Target, bacterial RNA-binding protein S4: MEIIEFELKDEYIELNKLLKFTGVCDTGGDAKMSIDQGLVKYNNQVETQRRKKVRKGDTIQFQQYQIEIR

Starting antibody Fv, numbered sequentially along each chain: VH: QVQLQQSGPRLVRPSQTLSLTCAISGDSVSNSYVQWSWIRQSPSRGLEWLGRTNFSYRPGNDYAVSVKSRITVNPDTSRNQFTLQLNSVTPEDTALYYCARIDMVSEPLSGAFDYWGQGTLVTVSS VL: QSALTQPASVSGSPGQSITISCTGTSSDGVDYDDISWYQQHPDKAPKVLLYEVSKRPSGVSSRFSGSKSGNTASLTISGLQAEDQADYHCSSEASSRTWVFGGGTKLTVL

Modelled complex:
């Protein structure tokens, strides 16, 4: 499990942008497809909303990655 | 406000290295939300993104395929600037060179080049 | 060759509406949800007009609007004014954090 600590400067970041920006997905299309297919967990639950608002304290899991929002 | 100030020579001989500097004020070159890019403009190719550097959570450099064998973009945190080096230039590298910032995350302007340098016209000629 | 194709020039009269297209291919790796548009006057750097297809930054007139369908993004300028005479560029992230620009469109206000 590879931990990525993401420092959130705004109130939230959209899930698809987070996956693209952190590089766990190479493209916006890959991020959208992975979310649609139920491959992404938001706070330990499968998330299928591409634009899910992710806030401080949230945890995202995808493949070998875990993104912790601070 | 963020400002990008370019400097560097305006004439470069073929086979030499083109070197330009972009000094940043109002932001940090190490800002993890943004990427710092070089873009050039010529009549024959219009605007052409060349490459970038960043200090994001996937740090490093990405370069356009057309120049990747010849280009280096380097950040300098101590001077709050970043540079372009383009090796082995030919007359086809004659262009107006811009540095630019793109915010990958924050609204407004996520995914757009929101601040640009003033441009440096570089001529590659004997 | 640019991955995004724009018409080389378009023209219109004051008060008219014009549309500038930005077209790629199904295999170009471009994210058409992230198309941005720039206005560039002579001897000036480009300025953002639209981002994420249709969003306008603060200070940009509502006369500028954007849309997309398939592999084509469109910039529409309504109520054309003399100061709209400029070059217009589309751009997006392509693959793996590389960026592409359209070839640019020169708008002439007659």
């Amino acid at each position: 499990m590879e931990i990525i600590e993401f420092e959130l400067k705004d109130e939230y970041i959209e899930l698809n942008k987070l996956l693209k920006f952190t590089g766990v997905c190479d493209t916006g299309g890959d991020a959208k497809m992975s979310i649609d297919q139920g491959l992404v967990k938001y706070n330990n639950q499968v998330e299928t909303q591409r634009r899910k608002k992710v806030r401080k304290g949230d945890t995202i899991q995808f493949q070998q990655y875990q993104i912790e929002i601070r | 406000q963020v400002q990008l100030q370019q400097s560097g020579p305006r004439l470069v001989r073929p086979s030499q290295t083109l070197s330009l500097t972009c000094a940043i004020s109002g932001d940090s070159v190490s800002n993890s939300y943004v990427q710092w890019s070089w873009i050039r403009q010529s009549p024959s190719r219009g605007l052409e993104w060349l490459g970038r550097t960043n200090f994001s959570y996937r740090p490093g450099n990405d370069y356009a395929v057309s120049v990747k064998s010849r280009i280096t973009v380097n950040p300098d945190t101590s001077r709050n600037q970043f540079t372009l080096q383009l090796n082995s230039v030919t007359p086809e590298d004659t262009a107006l060179y811009y540095c630019a910032r793109i915010d990958m995350v924050s609204e407004p302007l996520s995914g757009a080049f929101d601040y640009w340098g003033q441009g440096t016209l570089v001529t590659v000629s004997s | 060759q640019s991955a995004l194709t724009q018409p080389a020039s378009v023209s219109g009269s004051p008060g008219q509406s014009i549309t500038i297209s930005c077209t790629g291919t199904s295999s170009d790796g471009v994210d058409y949800d992230d198309i941005s548009w720039y206005q560039q006057h002579p001897d000036k750097a480009p300025k953002v007009l639209l981002y994420e297809v249709s969003k306008r930054p603060s200070g940009v007139s509502s006369r500028f609007s954007g849309s997309k369908s398939g592999n084509t993004a469109s910039l529409t300028i309504s109520g054309l004014q003399a100061e709209d005479q400029a070059d217009y560029h589309c751009s997006s992230e392509a693959s793996s954090r590389t960026w592409v620009f359209g070839g640019g469109t020169k708008l002439t206000v007659l």

All structures and all gains, losses and neutral effects described here are computed, not measured.

## Candidate 1

Heavy Y57D replaces a CDR-H2 tyrosine that lies against target E5, F6 and F21 and hydrogen-bonds to the E7 backbone. The predicted effect on binding is strongly unfavorable. No reliable pose emerges, plausibly because a small, charged side chain cannot cover this aromatic patch.

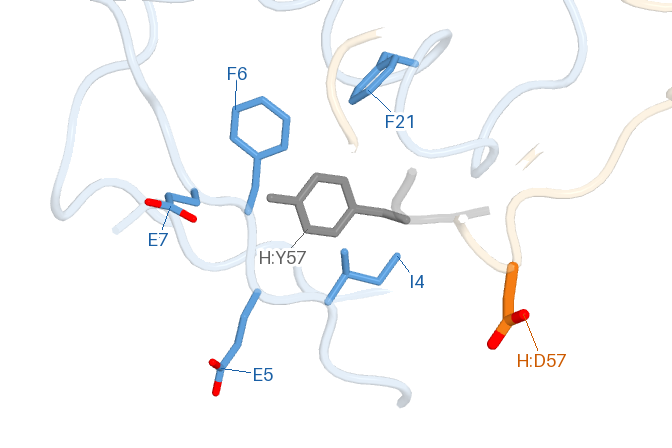
Heavy Y57D laid onto the parent pose near target E5, F6, E7 and F21, with the old side chain gray, the new one orange and target residues blue. Here and below, any dashes link polar atoms that lie close in one sampled model; the text follows the consensus of the predictions, so the two can differ.

## Candidate 2

Heavy E107N removes a CDR-H3 salt bridge to target K17, and light R97K alters a CDR-L3 residue that grazes target D26. Predicted affinity is retained, and the parent sequence stays. Heavy N107 hydrogen-bonds through its backbone to target D10, and light K97 rests on D26, perhaps offsetting losses that include the heavy R58 bridge to D26.

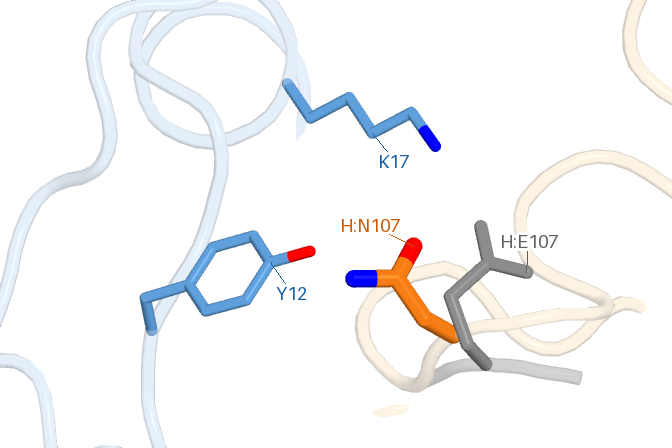
Heavy E107N with target Y12 and K17.

## Candidate 3

Heavy R58Y changes a CDR-H2 residue that touches target G23 and pairs with D26, while heavy V105W enlarges a CDR-H3 contact with target I13 and F21. Relative to the parent sequence, the pair is predicted to strongly disfavor complex formation. The binder cannot be placed with confidence. Added bulk may be responsible, but neither mutation is tested alone.

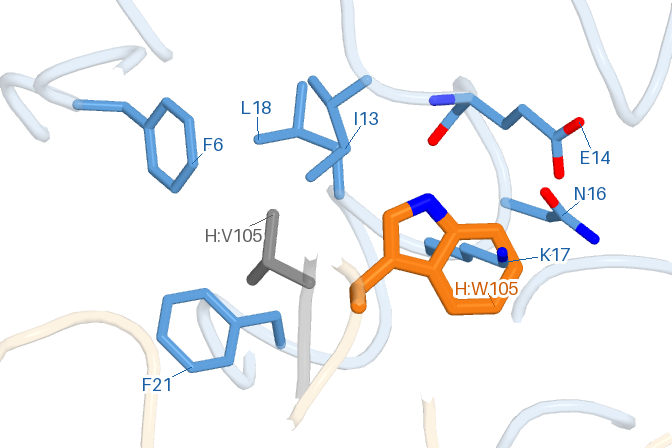
Heavy V105W laid onto the parent pose near target I13, K17 and F21.

## Candidate 4

Heavy S32K lengthens a CDR-H1 residue that only brushes target K9 and F21. The computed verdict on binding is favorable, and the mutation is carried forward. The lysine forms a salt bridge with target E7, the likely source of the gain. Target K9 also trades its hydrogen bond with heavy Y33 for contacts with heavy D103 and S106.

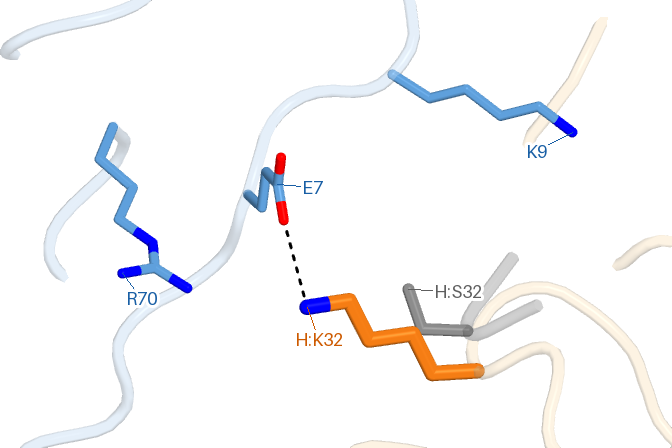
Heavy S32K with target E7, K9 and R70.

## Candidate 5

Heavy Y57V and R58F alter neighbors that contact target I4, F6, E7 and F21, and target T22 and G23, respectively. Modelled affinity falls below that of the parent sequence. Heavy V57 reaches only target I4, while heavy F58 lies against target T22, G23 and Y65. Losing two hydrogen bonds to the target backbone, along with the tyrosine's aromatic packing, probably outweighs the new contacts.

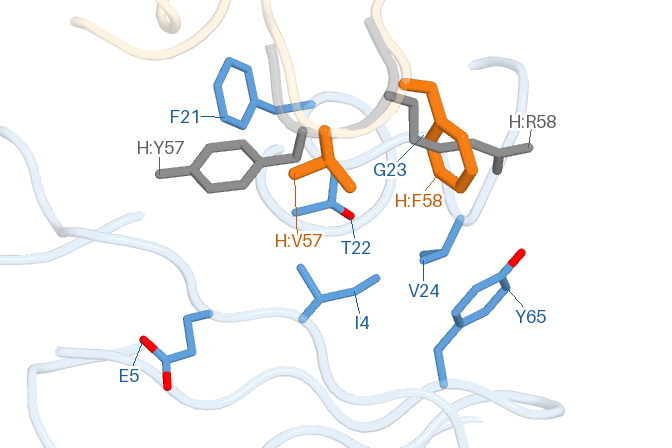
Heavy Y57V and R58F with target I4, F21, T22, G23 and Y65.

## Candidate 6

Heavy Q35E, light D34E and light A94G are combined. Heavy Q35 has no stable target contact, light D34 pairs with target K20, and light A94 skims target T27. The set is predicted to favor complex formation and joins the parent sequence. The new residues hardly touch the target, so the benefit may be indirect: heavy S110 gains a hydrogen bond to target K17, light E93 gains one to the target G28 backbone, and light K55 no longer sits near the like-charged K17.

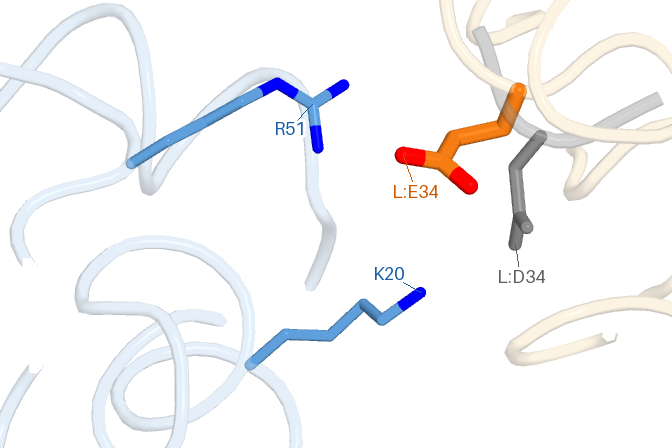
Light D34E with target K20 and R51.

## Candidate 7

Heavy D103W replaces a CDR-H3 aspartate paired with target K9. Its computed effect on binding is neutral, and it is not adopted. The tryptophan leans on K9, and target K17 switches partners from heavy E107 to light E34, exchanges that seem to balance.

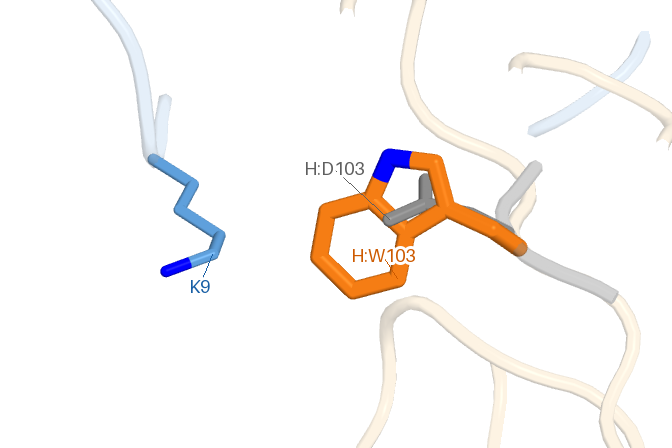
Heavy D103W with target K9.

## Candidate 8

Heavy D103W, M104E, L109Y and G111D rework CDR-H3. Heavy D103 pairs with target K9, heavy M104 touches target F21, and the other two lack steady contacts. Predicted affinity improves, and all four enter the parent sequence.

In a shifted pose, heavy Y109 nestles against target F6, L8, I13, K17 and F21 and hydrogen-bonds to the K9 backbone. Heavy W103 covers target K20 and F21, while heavy E104 and D111 bridge to target K9 and K20, respectively. Rings on the hydrophobic patch and acids at its flanking lysines probably act together, since D103W alone is neutral.

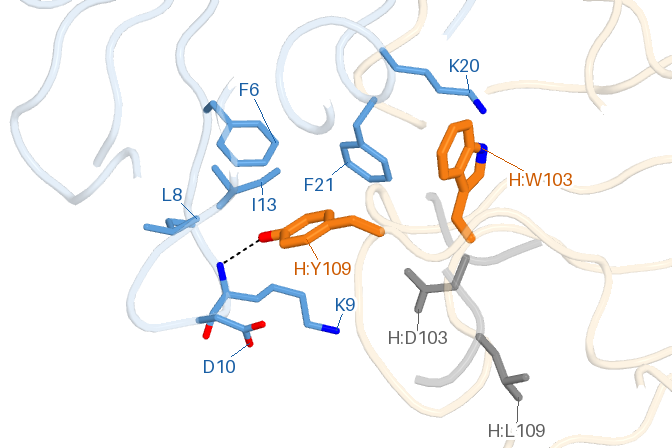
Heavy L109Y and D103W near target F6, L8, I13, K20 and F21, with the old binder laid onto the new pose.

## Candidate 9

Heavy K32R, heavy E104R and light R97S change residues that form salt bridges with target E7, K9 and D26, respectively. Together they are expected to disfavor complex formation markedly. The pose moves and all three bridges disappear. Heavy R104 ends up near target K20, where repulsion may add to the cost.

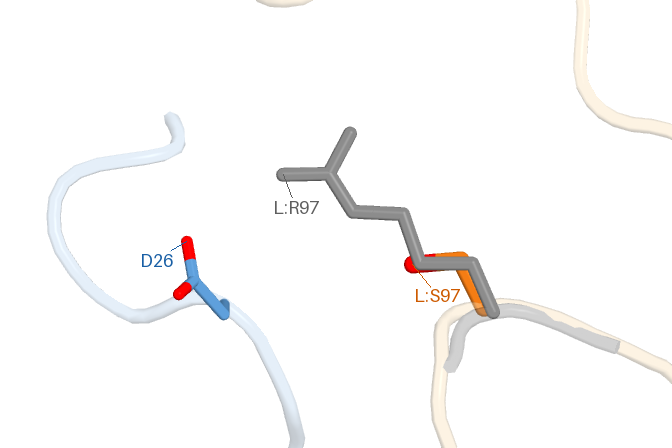
Light R97S near target D26, with the old binder laid onto the new pose.

## Candidate 10

Heavy Y57H and Y109W replace two tyrosines on the target F6/F21 patch, while light D33M and E93P remove acids paired with target K32 and K20. The prediction for binding is highly unfavorable. No dependable pose is obtained, so the contacts cannot show whether the altered rings or the lost charges matter more.

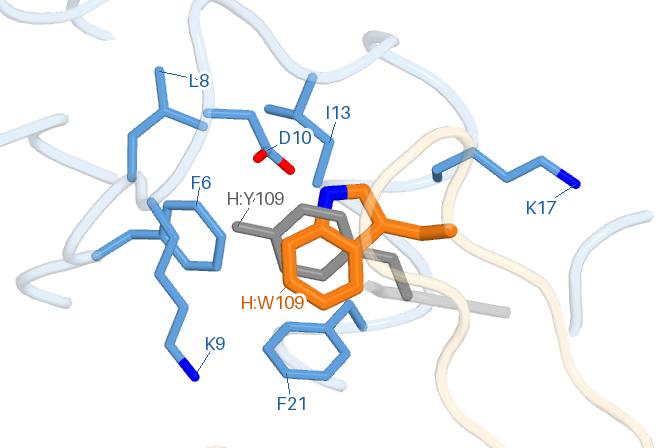
Heavy Y109W with target F6, L8, I13 and F21.

## Candidate 11

Light V53A in CDR-L2 and light W99E in CDR-L3 affect positions with no persistent target contact. Computed affinity rises, and both are kept. Neither new residue engages the target, although light E93 gains contacts with target T27 and the G28 backbone. An indirect loop adjustment is possible, but the cause is unclear.

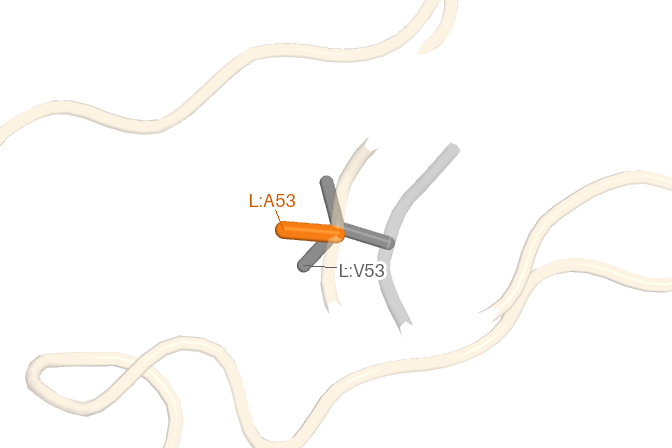
Light V53A, with no target residue close enough to draw.

## Candidate 12

Heavy S56N changes a CDR-H2 residue with no steady contact, and light K55S removes a positive charge near target K17. The pair is predicted to leave complex formation essentially unaffected, and the parent sequence stands. Heavy N56 now touches target F21 and the like-charge pairing is gone, without evident net benefit.

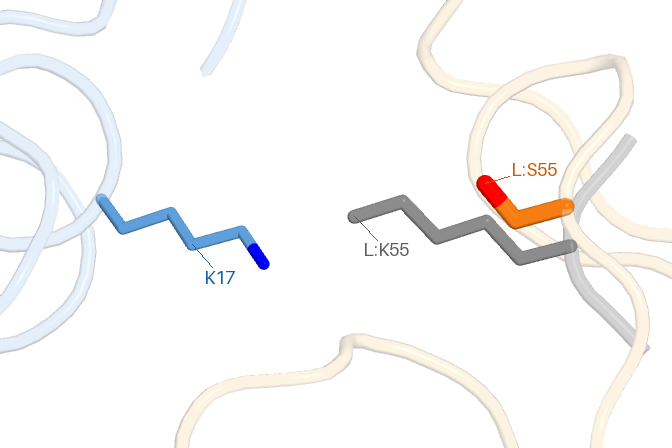
Light K55S with target K17.

## Candidate 13

Heavy K32S, heavy Y109L and light G94A restore starting residues. Heavy K32 pairs with target E7, heavy Y109 covers the hydrophobic patch, and light G94 grazes target T27. The modelled effect on binding is very unfavorable. The pose shifts, the E7 bridge is lost and heavy L109 makes no lasting contact, suggesting that hydrophobicity alone cannot stand in for the tyrosine.

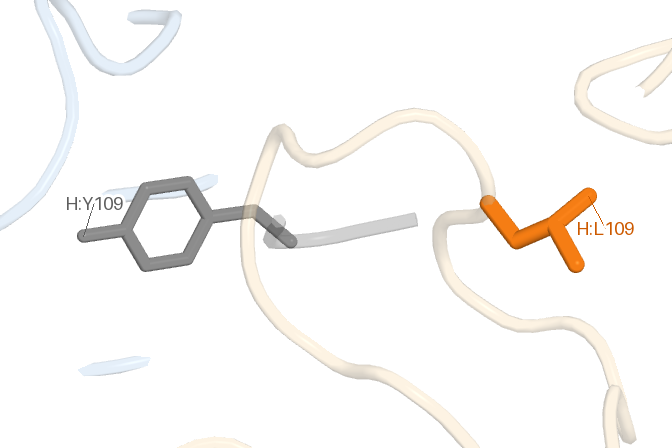
Heavy Y109L, with the old binder laid onto the new pose and no target residue close enough to draw.

## Candidate 14

Heavy W103Y changes the ring on target K20 and F21, and heavy Y109E replaces the one on target F6, L8, I13 and F21. Predicted affinity drops far below that of the parent sequence. In an altered pose, heavy Y103 hydrogen-bonds to target K9 and heavy E109 is disengaged. A carboxylate is probably ill suited to this nonpolar surface.

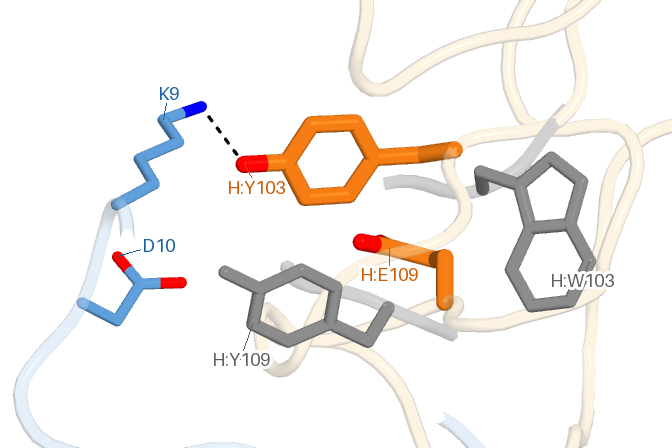
Heavy Y109E and W103Y near target K9 and D10, with the old binder laid onto the new pose.

## Candidate 15

Heavy Y33Q and Y109D remove two rings that touch target F21 and hydrogen-bond to the target backbone, at E7 and K9 respectively. The pair is predicted to disfavor complex formation sharply. The binder repositions, with heavy Q33 touching only target K9, heavy D109 lacking a stable partner and heavy K32 losing its salt bridge. Reduced aromatic coverage is again a likely cause.

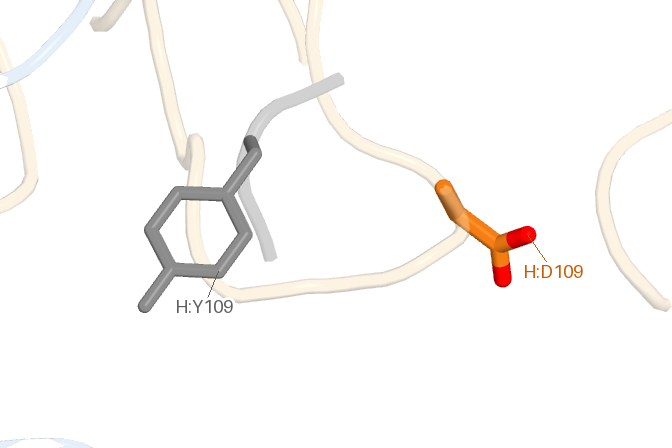
Heavy Y109D, with the old binder laid onto the new pose and no target residue within drawing range.

## Candidate 16

Heavy W103F and Y109G shrink the two CDR-H3 aromatics that share target F21. The computed call on binding is strongly unfavorable. The pose changes, leaving heavy F103 without steady contact and heavy G109 just brushing target K17. The smaller residues presumably cannot span the patch.

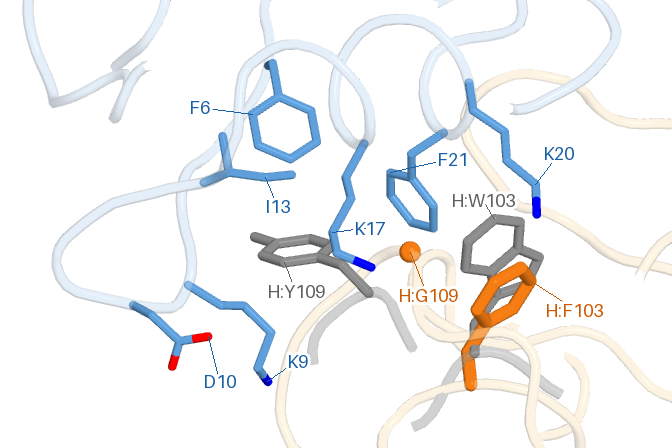
Heavy Y109G and W103F with target F6, I13, K17, K20 and F21.

## Candidate 17

Heavy Y57H alone replaces the tyrosine that contacts target F6, F21 and T22 and hydrogen-bonds to the E7 backbone. Expected affinity is greatly diminished. Histidine keeps F6 and T22 but loses F21 and the hydrogen bond, and heavy W103 comes away from target K20 and F21. The longer phenol side chain may therefore support neighboring contacts as well as its own.

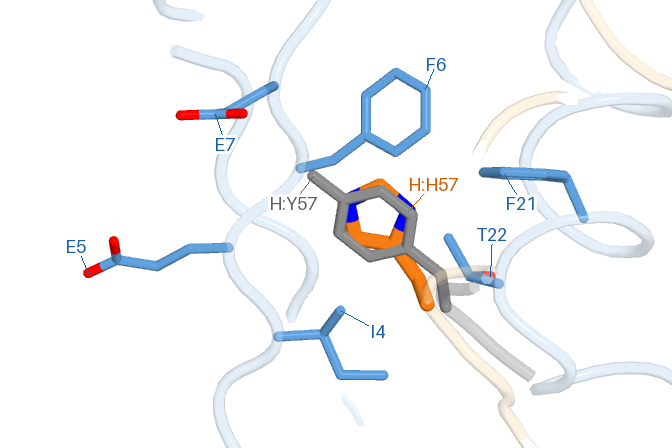
Heavy Y57H with target F6, E7, F21 and T22.

## Candidate 18

Light D31G changes a CDR-L1 residue with no stable contact, and light K55S removes the lysine near target K17. Relative to the parent sequence, the pair is predicted to favor complex formation and is adopted. Neither new residue holds the target, while light E93 gains packing against target G28. Charge relief and loop flexibility may contribute, although light K55S gives no gain when paired with heavy S56N.

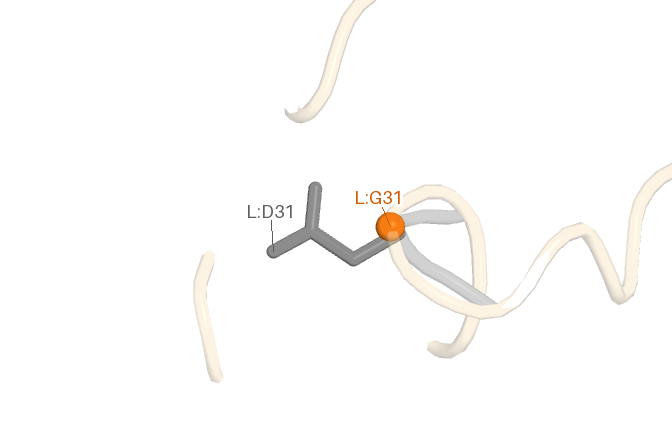
Light D31G, with no target residue near enough to show.

## Final design and interface preferences

Candidate 18 is the best design overall, with a confidently modelled interface and far better predicted binding than the start. It carries heavy S32K, Q35E, D103W, M104E, L109Y and G111D, and light D31G, D34E, V53A, K55S, A94G and W99E.

Final sequence: VH: QVQLQQSGPRLVRPSQTLSLTCAISGDSVSNKYVEWSWIRQSPSRGLEWLGRTNFSYRPGNDYAVSVKSRITVNPDTSRNQFTLQLNSVTPEDTALYYCARIWEVSEPYSDAFDYWGQGTLVTVSS VL: QSALTQPASVSGSPGQSITISCTGTSSDGVGYDEISWYQQHPDKAPKVLLYEASSRPSGVSSRFSGSKSGNTASLTISGLQAEDQADYHCSSEGSSRTEVFGGGTKLTVL

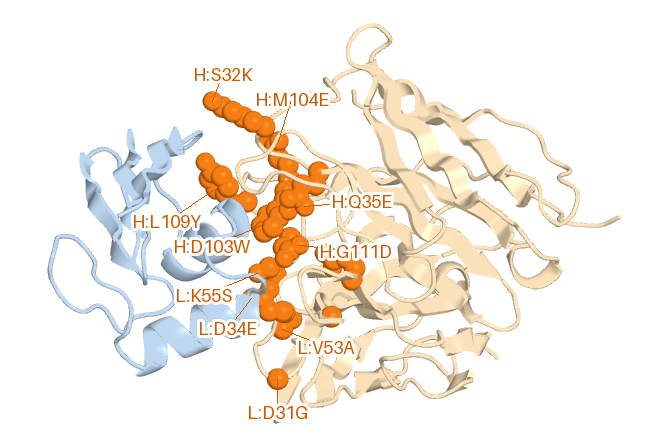
The final complex, with the target pale blue, the binder pale orange and side chains that differ from the start as orange spheres.

The predictions favor large aromatic side chains over the target patch formed by F6, L8, I13 and F21. Heavy Y33, Y57, W103 and Y109 supply them, and the tyrosines also hydrogen-bond to the target backbone at E7 or K9. The evidence is most direct for heavy Y57, since the others are replaced only in combinations.

Around this core, complementary charge is favored. Heavy E104 meets target K9, heavy D111 and light E93 meet target K20, light E34 meets target K20 and K32, and light E52 meets target K17. Basic heavy K32 and light R97 pair with target E7 and D26, respectively.

The predictions argue against smaller or acidic residues at heavy 57 and 109, against removing several salt bridges at once and, more tentatively, against positive charge beside the target's lysines.